# Fitting a nanobody to a stress-response A/B barrel protein

A surface that mixes charged, amide and aliphatic side chains poses a chemical problem: a binder must cover its nonpolar patches while leaving its polar groups with partners. Such a site, formed by helices and adjoining loops of a bacterial stress-response A/B barrel domain-containing protein, was the target of this nanobody. Structures and binding changes alike came from computational prediction and were not measured.

Target sequence: MIHHLKLIHLKPGLPAQTVEEVMVESRIRILKIQDVLSLACGKKIPGKEETPHDLFLALEFENSLKRTAAFDHPLYQQFEAQVLKPNAQKIEVLEFEMDPGKDVRFS

Starting nanobody: EVQLVESGGGLVQPGGSLRLSCAASGFLSSRYVTAWFRQAPGKEREGVSGISSTSGSTYYADSVKGRFTISSDNAKNTVYLQMNSLRPEDTAVYYCARVVFPPVVSLRPSEYFYWGKGTLVTVSS

A model of the two together, with the target as the first chain:
């Protein structure tokens, strides 16, 4: 299983609600891409100046083939052009391999 | 929860007028483009007119310039299409569409993510 993490720093001067708008639009659009197993979004905790990122997107894929197919999908390319490009100043991408069923779930 | 609802379609004689409304609900963004598309039977969906929420910039297909006027009432979350001097070739299902964030108006259907169900306009003698 592949975890793909986008750490996003928004452009300066955008409306205050932009973080919430990007997260909502991400959920709506990314869930239409069949090779994406899951999406999680989160925003910076207020008052945490040590992190430059305003939000993150975390996508899960079954394997590298499905990840590549998802990012080549027209809906994903549209999402990048219409949601990320207008709002993001910088995006840091981190990818990790996971062993399903070995992790502890918080309740 | 996110909706675009068209209204105002109907039957009208050539040379007549209609006003279409597109009511939007459930959208969080104040930055969007709203556009009208139409599809006649057996034809591909084509762009008619569009308007930006931020700049107020408008765009019209050549076939409707001077006859159609797009406008918005942002307080009511409603976009209007005033159609004057209607012709039989204007007969189509008219769709309202929206895309969030882009500041530039486009008449390409592939650039729109949100769509209404359409309202029928028939121009006939």
């Amino acid at each position: 299983m592949i975890h793909h993490l986008k750490l996003i720093h928004l452009k300066p001067g955008l409306p205050a609600q932009t973080v919430e708008e990007v997260m909502v639009e991400s959920r709506i659009r990314i869930l239409k891409i069949q090779d994406v197993l899951s999406l999680a979004c989160g925003k910076k905790i207020p008052g945490k100046e040590e992190t430059p990122h305003d939000l993150f997107l975390a996508l899960e894929f079954e394997n590298s083939l499905k990840r590549t197919a998802a990012f080549d999908h027209p809906l994903y390319q549209q999402f990048e052009a219409q949601v990320l490009k207008p709002n993001a100043q910088k995006i840091e991408v981190l990818e990790f391999e996971m062993d399903p069923g070995k992790d502890v779930r918080f309740s | 929860e996110v909706q675009l609802v068209e209204s105002g379609g109907g039957l009208v004689q050539p040379g007549g007028s209609l006003r279409l409304s597109c009511a939007a609900s459930g959208f969080l963004s104040s930055r969007y483009v709203t556009a009208w598309f139409r599809q006649a039977p057996g034809k591909e969906r084509e762009g008619v007119s569009g308007i930006s929420s931020t700049s107020g910039s408008t765009y019209y297909a050549d076939s409707v310039k001077g006859r159609f006027t797009i406008s918005s009432d942002n307080a009511k979350n409603t976009v209007y299409l005033q159609m004057n001097s209607l012709r039989p070739e204007d007969t189509a299902v008219y769709y309202c569409a929206r895309v969030v964030f882009p500041p530039v108006v486009s008449l390409r259907p592939s650039e729109y993510f949100y769509w209404g169900k359409g309202t029928l306009v028939t121009v006939s003698s």

Residues are numbered sequentially along each chain, without an antibody numbering scheme. The starting design, which served as the first running best, met the target through its CDR1 and CDR3 loops.

## 1. F101Q

Under the F101Q edit in CDR3, interaction with the target was predicted to be disfavoured. The binder's F101 had rested against target E21, V22, E25, V83, P86 and N87, whereas the mutant could not be placed with confidence. Glutamine probably lacked the broad nonpolar face needed to cover the valines and proline.

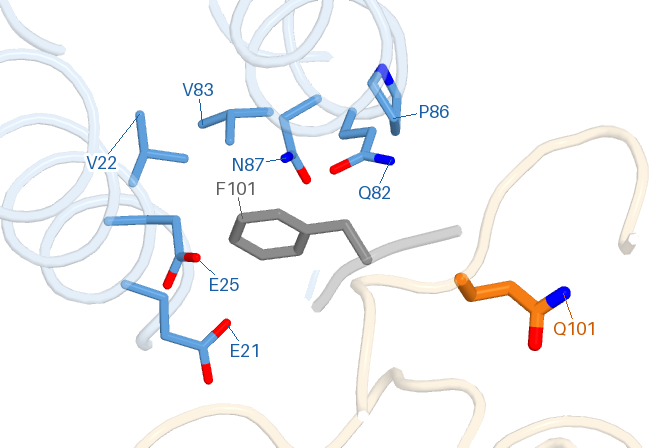
F101Q overlaid on the earlier pose near target E21, V22, E25, V83, P86 and N87, with the old side chain gray, the new one orange and target residues blue. Only one of the repeated predictions is pictured each time, with dashes for its possible hydrogen bonds; only those that persist from model to model count as bonds in the text.

## 2. V99T, E111R and F113W

When V99T, E111R and F113W were put into CDR3, predicted affinity fell. The binder's V99 had lain against target Q82, E111 had made a backbone hydrogen bond with that same glutamine, and F113 had covered target I28, R29 and K32. No reliable pose remained. Added polarity, reversed charge and a larger ring arrived together, so none could be singled out.

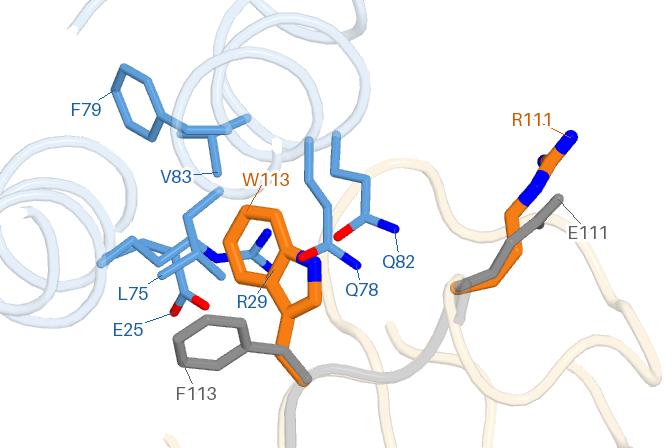
F113W and E111R overlaid on the earlier pose, with target E25, R29, L75, Q78 and Q82.

## 3. R31P, S110L and F113M

The edits were R31P in CDR1 with S110L and F113M in CDR3, and the modelled hold on the target became looser. The binder's R31 had hydrogen-bonded to target N87, and S110 had made a backbone hydrogen bond with target Q78. Proline cannot donate a hydrogen bond, and methionine lacks the flat ring of F113, but with the mutant's placement uncertain, the cause stayed open.

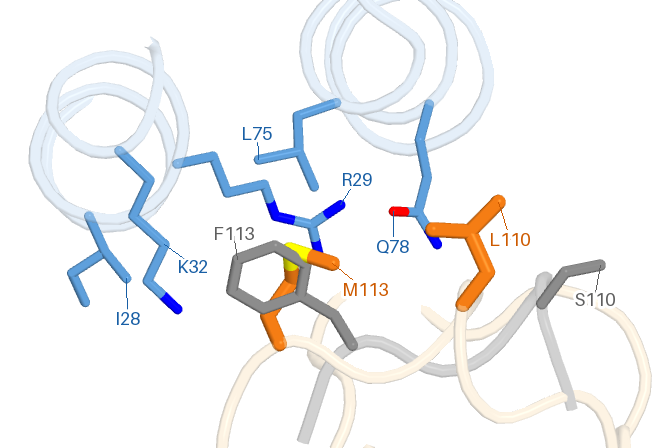
F113M and S110L, with target I28, R29, K32, L75 and Q78.

## 4. F101V

With F101V applied in CDR3, contact with the target was expected to weaken, and no dependable pose emerged. Valine kept the nonpolar character of phenylalanine but was probably too short to span the patch around target V22, V83 and P86. Taken with F101Q, this suggested that size and shape mattered as well as hydrophobicity.

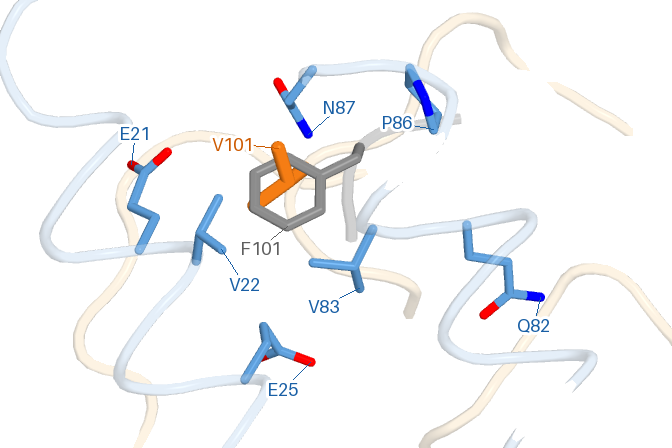
F101V, with target E21, V22, E25, V83, P86 and N87.

## 5. S29N, V99N and F101W

Set against the running best, S29N in CDR1 with V99N and F101W in CDR3 came off worse in predicted binding. The binder's S29 had touched target E21 and V99 had touched target Q82, but the mutant had no well-defined position. Tryptophan may have been too bulky for the space that F101 filled, although either asparagine could have been responsible.

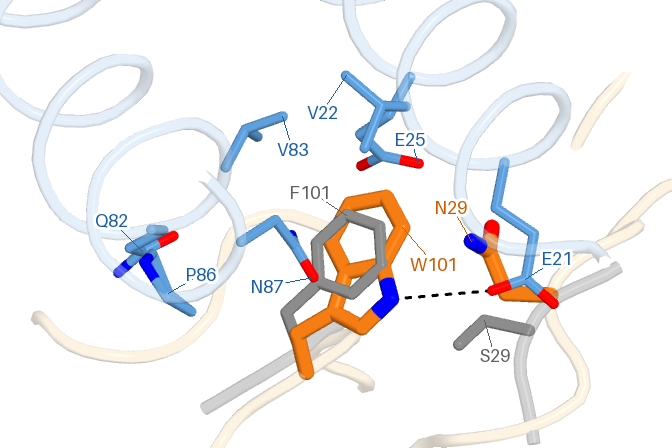
F101W and S29N, with target E21, V22, E25, V83, P86 and N87.

## 6. S29T and F101V

Under S29T in CDR1 and F101V in CDR3, the modelled interaction was disfavoured, and the placement was unreliable. Threonine preserved the hydroxyl of the serine that had lain beside target E21. Since F101V had already lowered predicted binding alone, the missing ring was a sufficient explanation, and threonine did not make up for it.

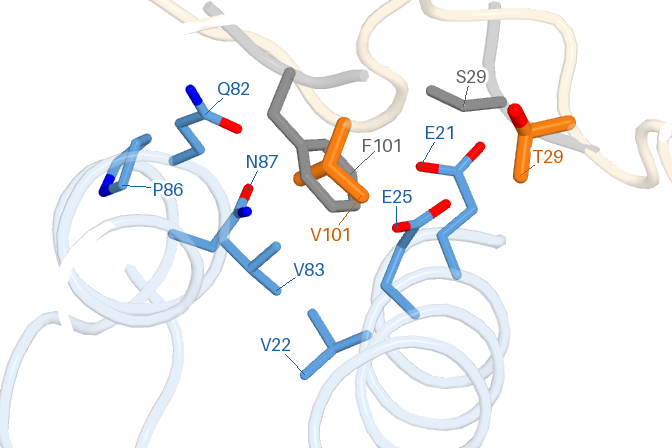
F101V and S29T, with target E21, V22, E25, V83 and P86.

## 7. F113E

Putting F113E into CDR3 lowered the computed affinity. A carboxylate might seem a natural partner for target R29 and K32, yet no trustworthy pose resulted. Arginine and lysine carry long hydrocarbon stems, and the phenyl ring had probably been using these, together with target I28, as a nonpolar surface.

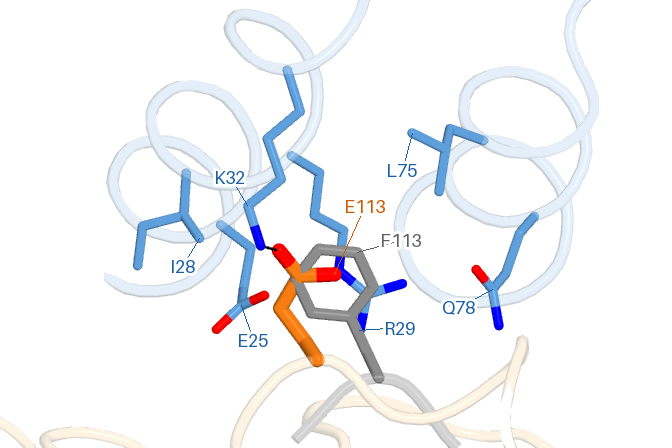
F113E, with target E25, I28, R29 and K32.

## 8. S30T

The edit was S30T in CDR1, and the predicted hold was neither appreciably tighter nor looser. The binder's serine had only grazed target Q17 and E21, and threonine merely brushed E21. An extra methyl group at this margin apparently mattered little. The edit was not kept, and the starting design remained the running best.

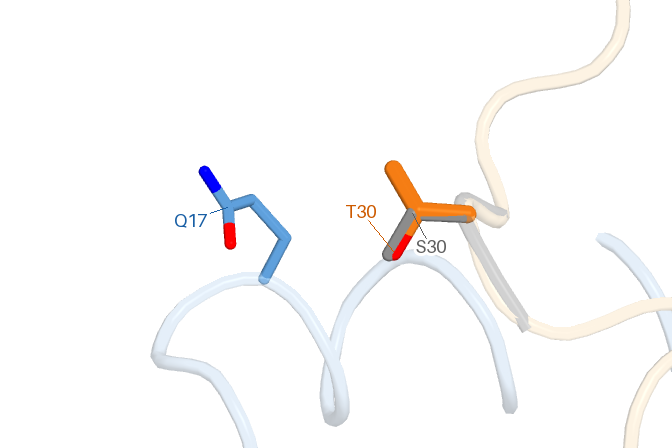
S30T, with target Q17.

## 9. V100H

With V100H applied in CDR3, contact with the target was expected to strengthen greatly. Valine had simply leaned on target E25, while histidine kept that contact and added a hydrogen bond. An imidazole NH suits a carboxylate, which probably explained much of the gain. In CDR1, the binder's S30 also gained a backbone hydrogen bond with target E21 as S29 lost its packing there. This mutant became the running best.

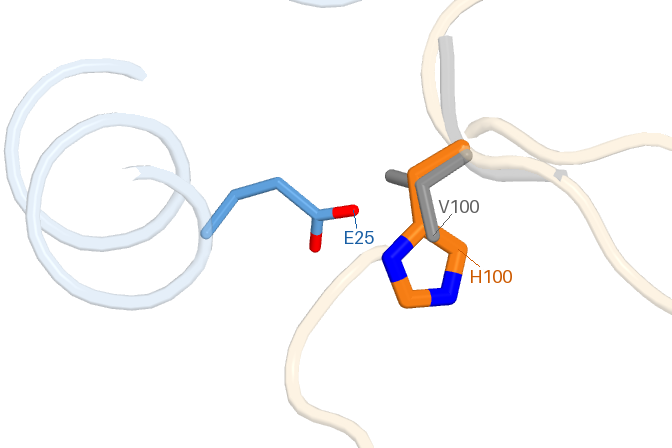
V100H, with target E25.

## 10. R31E, F101Y and E111F

When R31E in CDR1 with F101Y and E111F in CDR3 was compared with the running best, the running best had a large predicted advantage. The binder's R31 had by now lain against target P15 while bonding to N87. The mutant reversed that charge, added a hydroxyl to the F101 ring and replaced the residue making a backbone bond with target Q82. It yielded no credible pose, and the cost could not be divided among the edits.

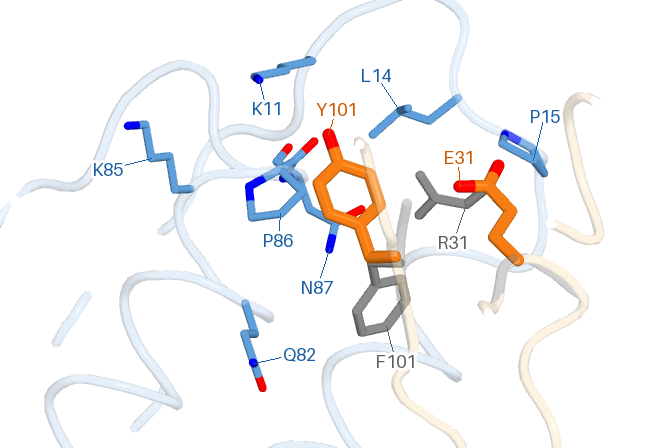
F101Y and R31E overlaid on the earlier pose, with target L14, P15, Q82, P86 and N87.

## 11. T34S and S110E

Under T34S in CDR1 and S110E in CDR3, interaction with the target was predicted to be strongly favoured. Binder position 34 had no lasting target contact before or after. S110 had only skimmed target Q78 in the running best, whereas E110 made a backbone hydrogen bond with it, a contact that did not by itself explain a preference for glutamate.

Elsewhere in the binder, F27 replaced L28 against target V24, S29 hydrogen-bonded to target E21 as S30 lost its bond, and P102 reached target Q82. The gain may have come from this reseating of the loops, though neither edit was isolated. Both were carried into the new running best.

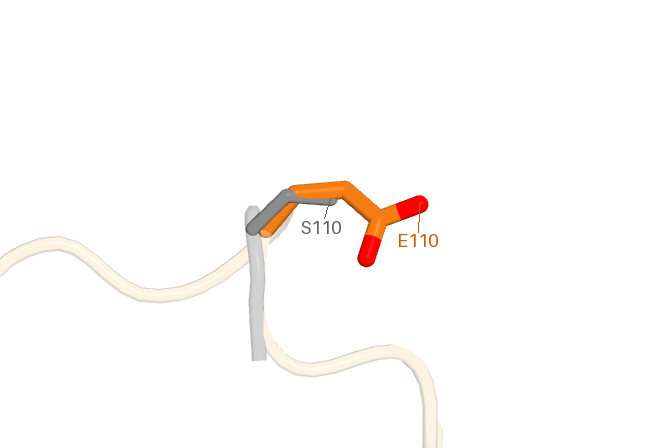
S110E, with no target residue close enough to be drawn.

## 12. R31Q and F113V

When R31Q was put into CDR1 and F113V into CDR3, predicted affinity fell steeply and the pose became uncertain. Glutamine was shorter than the arginine that had reached target P15 and N87, and valine offered less surface than the ring that had lain on target R29 and K32. Either loss could have contributed.

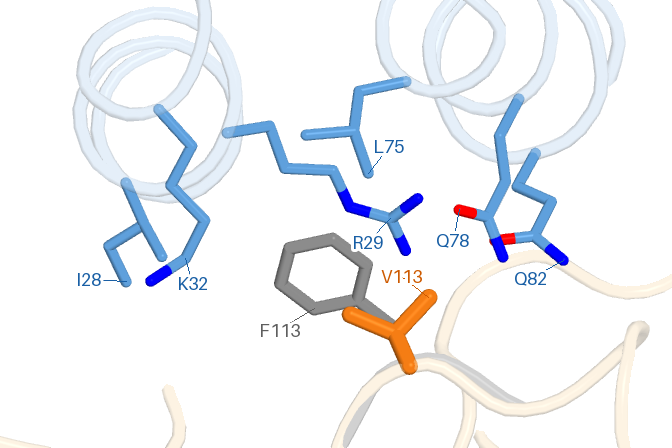
F113V overlaid on the earlier pose, with target I28, R29, K32 and L75.

## 13. F27Y, P102I and E111D

The edits were F27Y in CDR1 with P102I and E111D in CDR3, and the modelled hold became tighter. The binder's Y27 stayed against target V24, I102 kept proline's contact with target Q82 but not with P86, and D111 retained the backbone hydrogen bond with Q82. The binder's Y112 gained a backbone hydrogen bond with target Q78. Replacing the rigid proline may have let CDR3 settle differently, but no edit could be credited individually. The running best now took on all three.

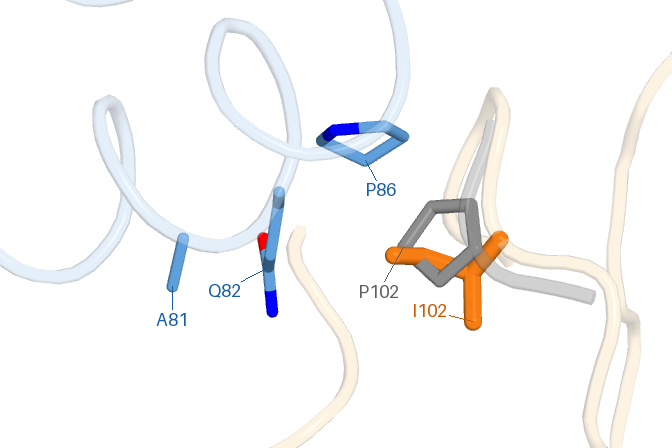
P102I, with target A81, Q82 and P86.

## 14. S29D and R31I

With S29D and R31I applied in CDR1, contact with the target was expected to weaken severely. The binder's S29 had hydrogen-bonded to target E21, and aspartate instead brought a negative charge close to that carboxylate. I31 kept no stable contact where arginine had engaged target P15 and N87, and the binder shifted on the target. Repulsion and lost contacts plausibly both contributed.

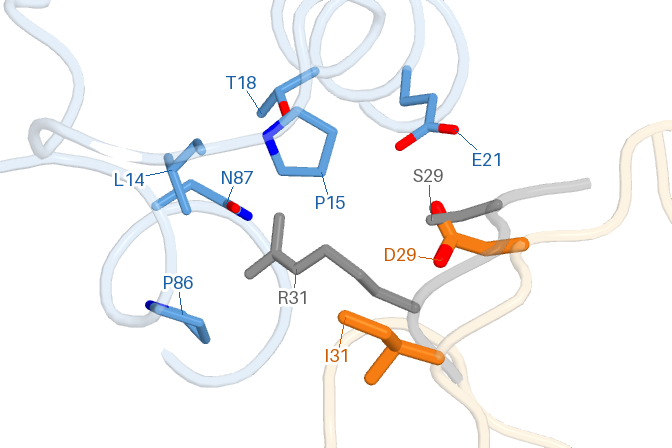
R31I and S29D, with target P15, T18, E21 and N87.

## 15. R31N

In R31N versus the running best, the predicted advantage went to the running best. This single CDR1 edit lost both the packing on target P15 and the hydrogen bond with target N87. Asparagine can donate hydrogen bonds but was probably too short here, consistent with the poorer results of every other mutant that had replaced this arginine.

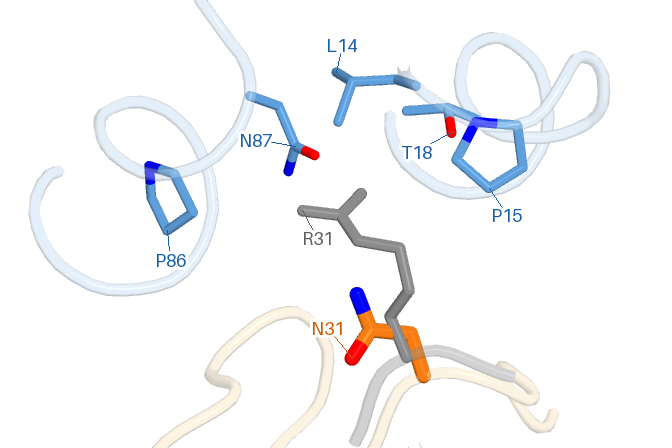
R31N, with target L14, P15, T18, P86 and N87.

## 16. F101K

Under the F101K edit in CDR3, the computed interaction was heavily disfavoured, with no reliable pose. Lysine might have paired with target E21 or E25, but phenylalanine had also covered target V22, V83 and P86. As with glutamine and valine, the likely shortcoming was the absence of a broad nonpolar ring.

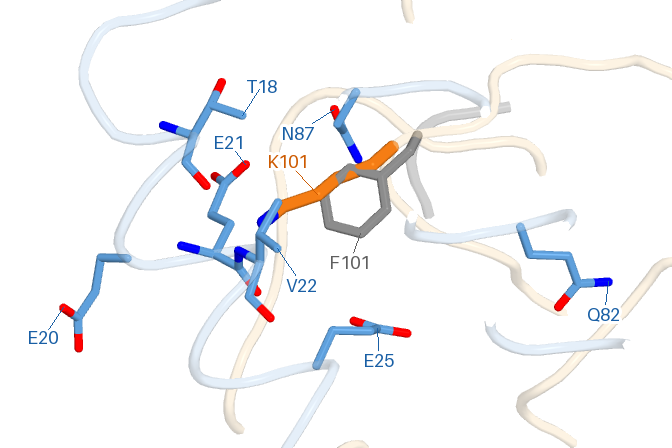
F101K overlaid on the earlier pose, with target E21, V22, E25, Q82 and N87.

## What the target wanted from a binder

The best design overall was mutant 13, which carried F27Y, T34S, V100H, P102I, S110E and E111D. Its interface was modelled with confidence, and its predicted binding was far better than that of the starting design.

Final nanobody: EVQLVESGGGLVQPGGSLRLSCAASGYLSSRYVSAWFRQAPGKEREGVSGISSTSGSTYYADSVKGRFTISSDNAKNTVYLQMNSLRPEDTAVYYCARVHFIPVVSLRPEDYFYWGKGTLVTVSS

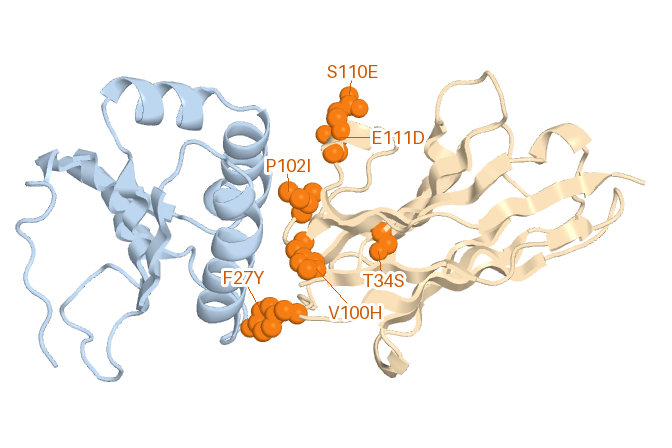
The final complex, with the target pale blue, the binder pale orange and side chains that differ from the start shown as orange spheres.

The predictions favoured phenylalanine at binder position 101, over target V22, V83 and P86, and at position 113, against target R29 and K32. Around these rings they favoured hydrogen-bond donors: histidine at 100 joining the binder's Y114 at target E25, serine at 29 for target E21, and a long arginine at 31 for target P15 and N87.

The binder's Y27 covered target V24, V99 and I102 lay against target Q82, and E110, D111 and Y112 made backbone hydrogen bonds with target Q78 and Q82. Support for particular side chains at these positions was weaker, because none was tested alone.

The predictions argued against shrinking the ring at 101, trading either phenylalanine for a charge merely because opposite charges lay nearby, or shortening R31. With less certainty, they also argued against placing an acid beside target E21.